# Reading a minibinder interface on aspartate aminotransferase

The target is a bacterial aspartate aminotransferase, possibly just one domain of it.

Target sequence: MVATILSNEALRAIWEQELTDMRQRIHRMRQLFVNTLQEKGAEQDFSFIINQNGMFSFSGLTKEQVLRLRDEFGVYAVNSGRVNVAGMTPDNMAPLCEAIVAVL

Starting minibinder: GPISRRTRRLLIRMLELLEEKAPDDYKDLIEELKDALRNDEEPAAFRAVIRKYRRRFGGEAQFLFDFLEESIDGPGGPEALEYYIRMLKR

This is the structural model for those sequences.
């Protein structure tokens, strides 16, 4: 009886930390994305992305730019001009940002 | 449009790993999500389960609901799922 109660409370704390870790990684990828865009020569200020939530960010692409990303670079954004930040990693960040800057 | 076979398989795998870690009050949610993915290629059933449960949980769960709903929305979803499957196996 007592062990079951402690297990549920301990499980909940570990669980909530797992969810927090997942969310914080996405936030770190937003920061890296904005920084890498700037390093690659983006003239626009994309710092608004840092304050976005969820796994999709970056509503800064026009429909024309989305098509160029696909056709010229093989990079696929959602039709609304958003990219999936949760799938970004430090390893894929540079080529992604180079392609984005090229169509800006 | 239908959820791709790859996305459904990855979502079910991620949900299985989450179920091993989740408190008891999440178990019905997770099982209903898996059932929706197993029984229907269309996203409507999956989204309906999310709507049914979203208001029953607090703020940290809202990230999970947003993540799950967005993971079926197009490019990058499978890659995000693959990343988190590896992380959850730790």

Nothing here was measured: every structure and every effect on binding is a computer prediction.

## The binder's helices 5 and 2

The first variant was Met87Trp, in the binder's helix 5, where methionine had no steady contact with the target. Grafting it onto the starting design improved the predicted grip. The tryptophan lay against the target's Asp21, Met22 and Arg25 and hydrogen-bonded to Glu18. Its broad ring and polar NH probably suited this mix of greasy and charged side chains. The variant became the working design.

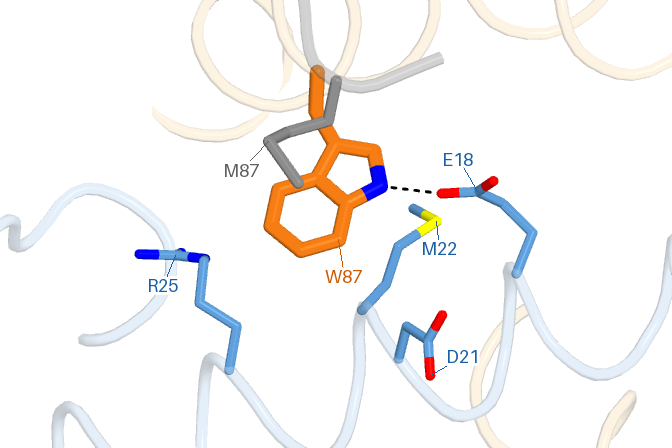
Met87Trp beside the target's Glu18, Asp21, Met22 and Arg25, with the old side chain in gray, the new one in orange and target residues in blue. Here and below, any dashes link polar atoms that lie close in one sampled model; the discussion ignores those that don't recur across predictions.

Next the binder was changed by Tyr26Asp/Gly74Ser. Tyr26, in helix 2, had touched the target's Arg12, Trp15 and Glu16, hydrogen-bonding to the last, while Gly74, in a loop, only grazed Phe56. Predicted binding fell sharply. Asp26 formed a salt bridge with the target's Arg12 as the binder's Asp25 lost its own, and Ser74 rested on Phe56. Losing the aromatic ring against Trp15 may have been costly, though the swaps were not separated.

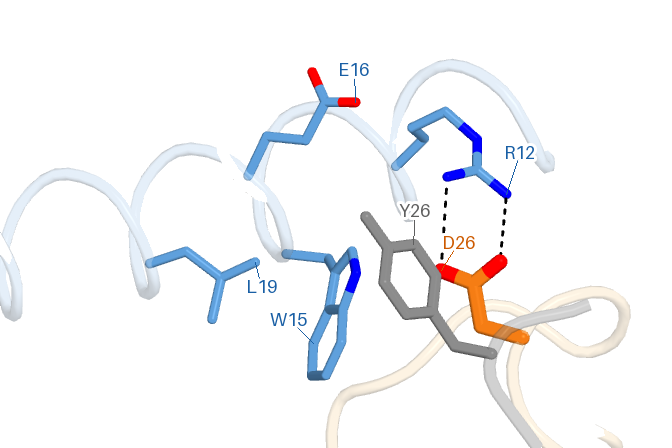
Tyr26Asp with the target's Arg12, Trp15, Glu16 and Leu19.

Tyr84Leu replaced a helix 5 residue that lay against the target's Met22, Arg25 and Ile26 and hydrogen-bonded to Arg25 and the Met22 backbone. With leucine swapped in, the design was modelled as a much weaker binder. Leu84 touched only Met22, presumably because it lacked tyrosine's reach and hydroxyl.

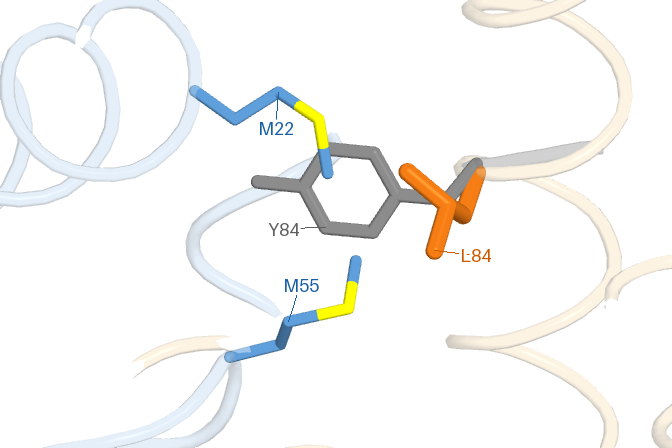
Tyr84Leu with the target's Met22 and Met55, the old binder laid onto the new pose.

## Around the target's Trp15 and Phe56

Ala61Val/Leu64Val altered helix 4, where Ala61 brushed the target's Leu19 and Leu64 sat against it. The pair appeared strongly unfavorable to computed binding. Val61 reached the target's Trp15 and Val64 still met Leu19, so the contacts offer little explanation. Valine's branching suits helices poorly, which may have contributed.

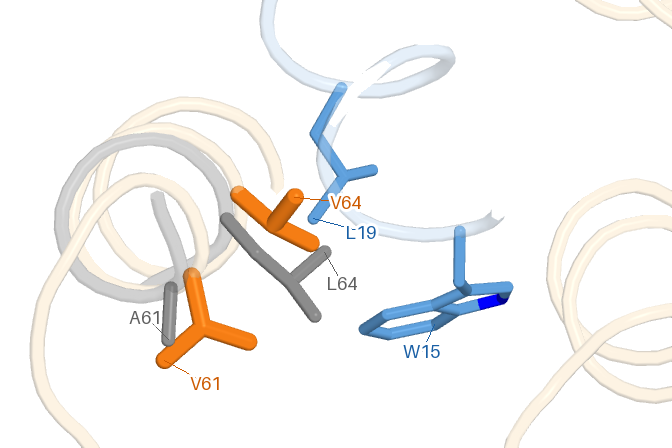
Ala61Val/Leu64Val with the target's Trp15 and Leu19.

Ile30Phe/Gly74Asp combined a swap in helix 2, where Ile30 had no steady target contact, with one at the loop glycine that skimmed the target's Phe56. Adding both tightened the predicted grip. Phe30 joined the residues around the target's Trp15, while Asp74 leaned on Phe56 and Asn84 and hydrogen-bonded to the latter. Either the aromatic contact or the polar one could have helped. Both swaps joined Trp87 in the working design.

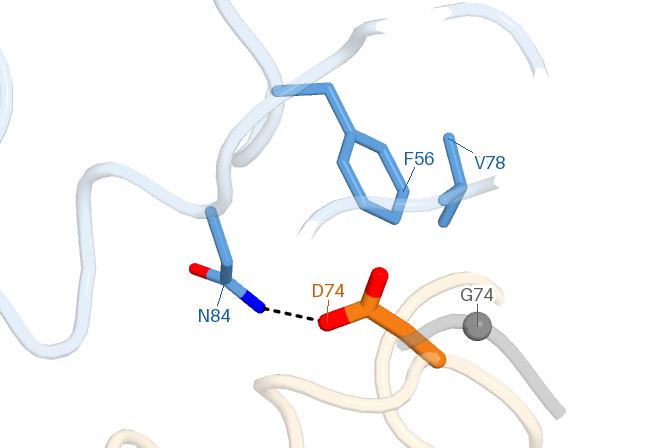
Gly74Asp with the target's Phe56, Val78 and Asn84.

## The target's Met22 patch

The binder then received Phe63Ile, in helix 4, where phenylalanine spanned the target's Met22, Arg23, Ile26 and Met55. A large loss of predicted binding followed. Ile63 kept most of those neighbors and added Leu19, but missed Ile26, and the binder's Glu60 lost its salt bridge to the target's Arg23. Hydrophobicity alone seemed insufficient without the ring's length and flat shape.

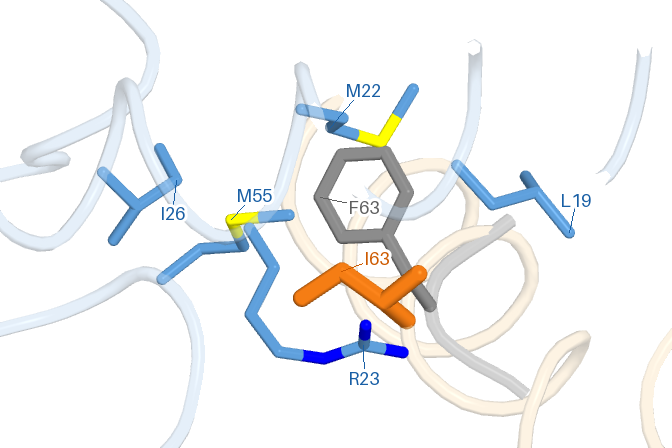
Phe63Ile with the target's Leu19, Met22, Arg23, Ile26 and Met55.

Trp87Glu removed the ring that covered the target's Asp21, Met22 and Arg25 and hydrogen-bonded to Glu18. The design ended up a far weaker binder in the prediction, and its pose shifted. Glu87 touched only Arg25. It offered less surface and probably brought unwelcome negative charge near the target's Glu18 and Asp21.

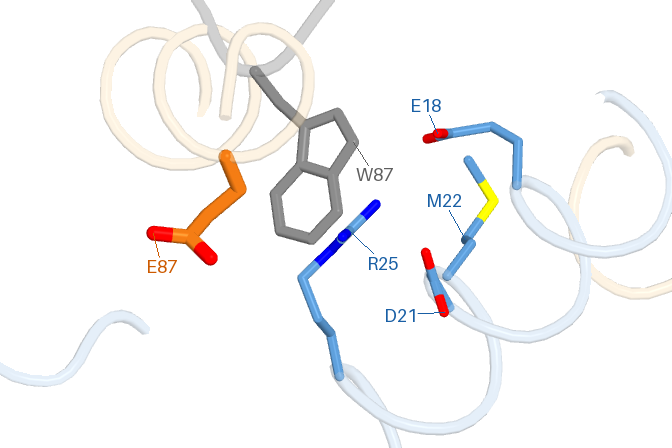
Trp87Glu with the target's Glu18, Asp21, Met22 and Arg25.

Phe63Gln put a polar side chain where the ring had met the target's Met22, Arg23, Ile26 and Met55. This looked highly unfavorable to modelled binding. Gln63 kept only Arg23, and the binder's Tyr84 lost its hydrogen bond to the target's Met22 backbone. A flexible amide was likely a poor match for this largely oily patch.

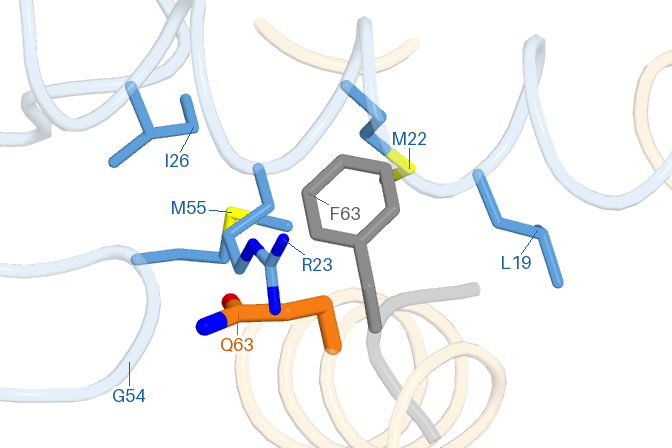
Phe63Gln with the target's Leu19, Met22, Arg23, Ile26, Gly54 and Met55.

Tyr84Arg revisited the tyrosine that touched the target's Met22, Arg25 and Ile26. Grafted onto the working design, it greatly loosened the predicted grip. Arg84 abandoned those partners for the target's Ala86, hydrogen-bonding to its backbone. Repulsion from the target's Arg25 may have turned it away, and the new bond apparently could not make up for the vacated site.

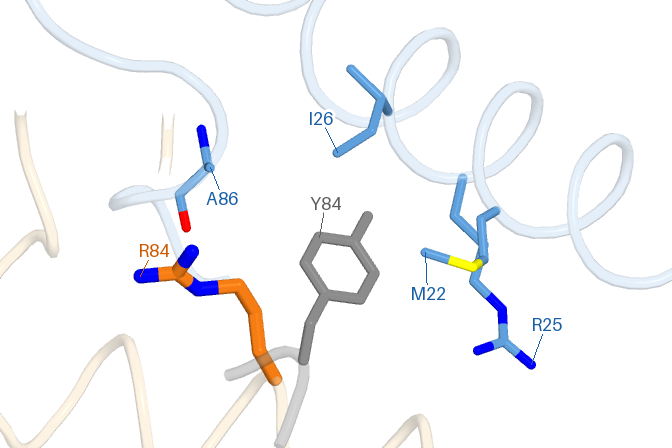
Tyr84Arg with the target's Met22, Arg25, Ile26 and Ala86.

## Helices 2 and 4 and the loop at 74

In Phe30Ile/Asp74Asn, the binder gave up the phenylalanine on the target's Trp15 and the aspartate that touched Phe56 and hydrogen-bonded to Asn84. Computed binding declined. Ile30 hardly reached Trp15, and Asn74 kept Phe56 but lost Asn84, even though asparagine can form hydrogen bonds. Either loss could account for the result.

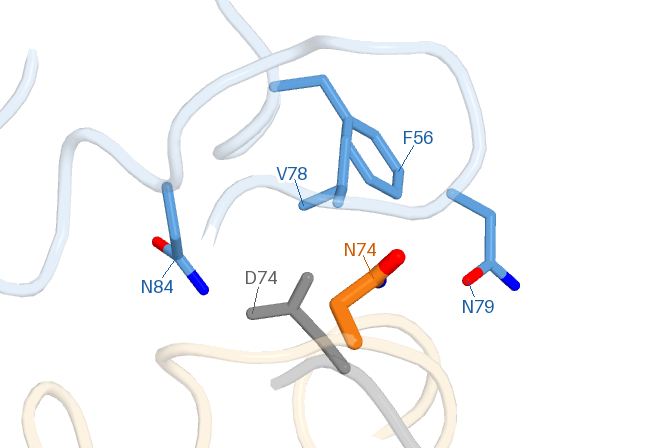
Asp74Asn with the target's Phe56, Val78, Asn79 and Asn84.

Phe63Thr placed a small polar residue where phenylalanine bridged the target's Met22, Arg23, Ile26 and Met55. The swap left a much weaker predicted binder with a shifted pose. Thr63 met only the target's Leu19. Together with isoleucine and glutamine, it suggested that this site needs a large, flat, nonpolar side chain.

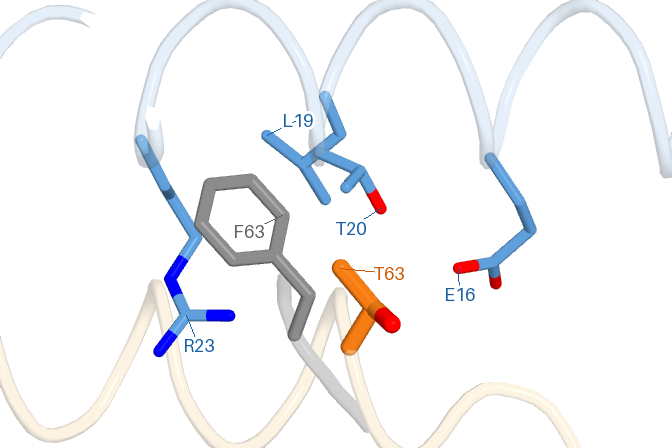
Phe63Thr with the target's Glu16, Leu19, Thr20 and Arg23, the old binder laid onto the new pose.

Asp74Leu changed only the loop residue that contacted the target's Phe56 and Asn84. It seemed unfavorable to predicted binding. Leu74 stayed on Phe56 but lost Asn84, with no other contacts changing. This suggested that the aspartate's hydrogen bond mattered in its own right, while leaving the contribution of the binder's Phe30 unresolved.

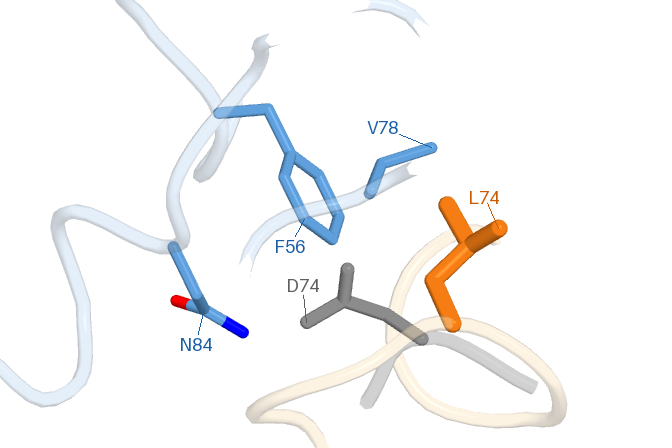
Asp74Leu with the target's Phe56, Val78 and Asn84.

Leu64Lys introduced a charge into helix 4, where leucine nestled against the target's Trp15 and Leu19. The modelled grip became far looser, and the binder could not be placed with confidence. No new contacts could be trusted, but burying a charge against these nonpolar residues would plausibly be expensive.

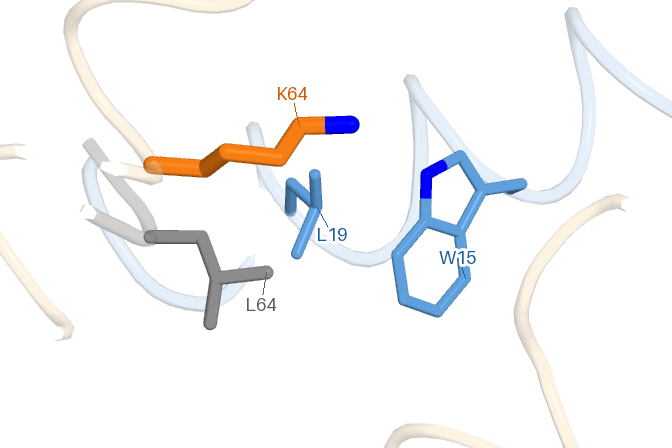
Leu64Lys with the target's Trp15 and Leu19, the variant laid onto the earlier design's pose.

## The binder's helix 1

Met14Ile changed a binder residue that only just reached the target's Met22. Predicted binding was impaired. Ile14 had no steady target contact, and the rest of the interface held. So faint a contact explains little; the branched side chain may have fitted less well within the binder itself.

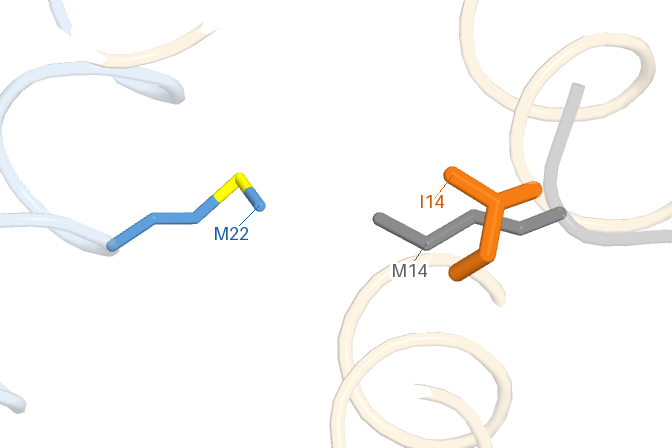
Met14Ile with the target's Met22.

Leu18Ala trimmed a side chain that rested on the target's Trp15. With alanine there, the design was expected to bind far more weakly. Ala18 still touched Trp15, but the pose moved and the binder's Glu60 lost the target's Leu19, Thr20 and Arg23. Leucine's bulk probably helped seat the whole binder.

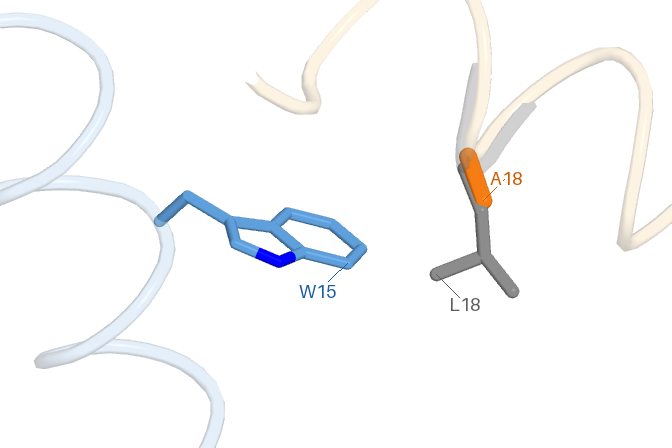
Leu18Ala with the target's Trp15, the old binder laid onto the new pose.

## Along helices 4 and 5

Gly58Ser/Ala61Gly involved a loop glycine that brushed the target's Glu16 and a helix 4 alanine that grazed Leu19. The combination appeared very unfavorable to predicted binding. Ser58 made no steady contact and Gly61 remained marginal, while the binder's Tyr26 and Asp74 lost their hydrogen bonds to the target's Trp15 and Asn84. The cause may lie in the backbone, since glycine accommodates tight turns but destabilizes helices.

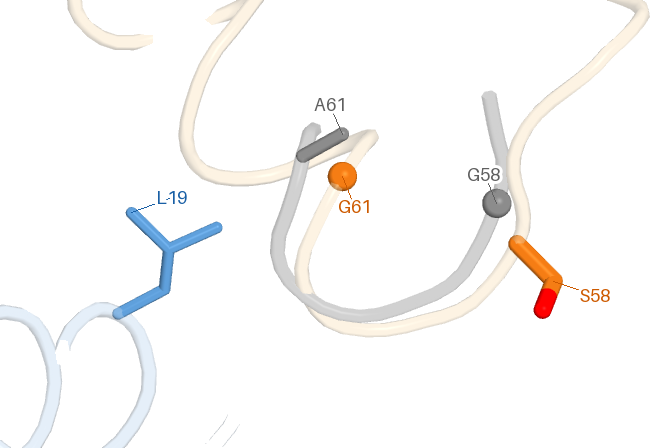
Gly58Ser/Ala61Gly with the target's Leu19.

Glu70Asp/Tyr84Glu shortened a helix 4 glutamate that touched the target's Met55 and Phe56 and hydrogen-bonded to the Met55 backbone, and replaced the tyrosine on Met22, Arg25 and Ile26. Grafting in both loosened the computed grip considerably. Asp70 kept its backbone bond but lost Phe56. Glu84 touched Met22 and formed a salt bridge with Arg25, but lost Ile26 and the Met22 backbone bond. That fit the other tyrosine replacements, though Asp70 may share the blame.

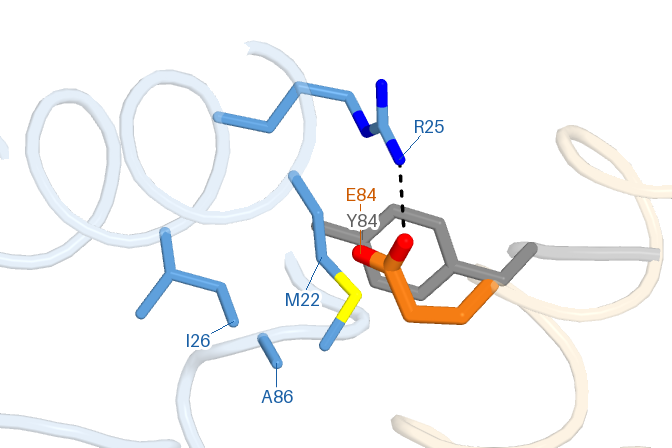
Tyr84Glu with the target's Met22, Arg25, Ile26 and Ala86.

## The whole interface

The best design carried Ile30Phe/Gly74Asp/Met87Trp. It was predicted to bind far better than the start, with a confidently modelled interface.

Final sequence: GPISRRTRRLLIRMLELLEEKAPDDYKDLFEELKDALRNDEEPAAFRAVIRKYRRRFGGEAQFLFDFLEESIDDPGGPEALEYYIRWLKR

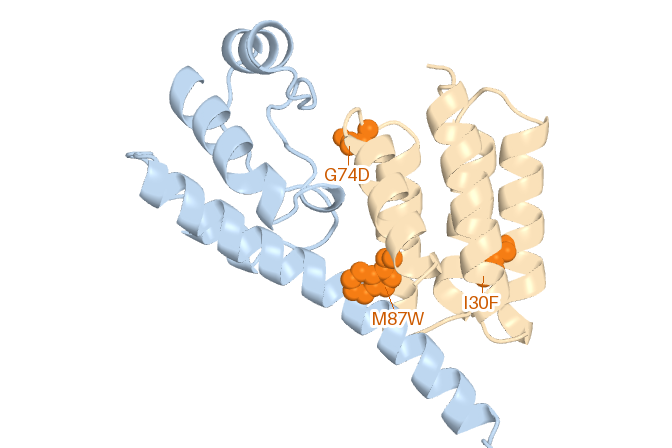
The final complex, with the target in pale blue, the binder in pale orange and side chains that differ from the start as orange spheres.

The predictions favor aromatic side chains around the target's Met22. On the binder, that means phenylalanine at 63 reaching Ile26 and Met55, tyrosine at 84 hydrogen-bonding to Arg25 and the Met22 backbone, and tryptophan at 87 covering Asp21 and Arg25 while bonding to Glu18.

Around the target's Trp15, they favor substantial nonpolar side chains at binder positions 18 and 64. Tyr26 and Phe30 complete that cluster, although neither was changed alone. Among polar contacts, the binder's Asp74 on the target's Asn84 has the clearest support. The binder's Asp25, Glu60 and Glu70 also engage the target's Arg12, Arg23 and Met55 backbone, respectively, but were never tested individually.

The models argue against shrinking the aromatic anchors, trading them for salt bridges, or putting charge at binder position 64. They also favor keeping the binder's Met14, and Gly58 together with Ala61, even though these hardly touch the target.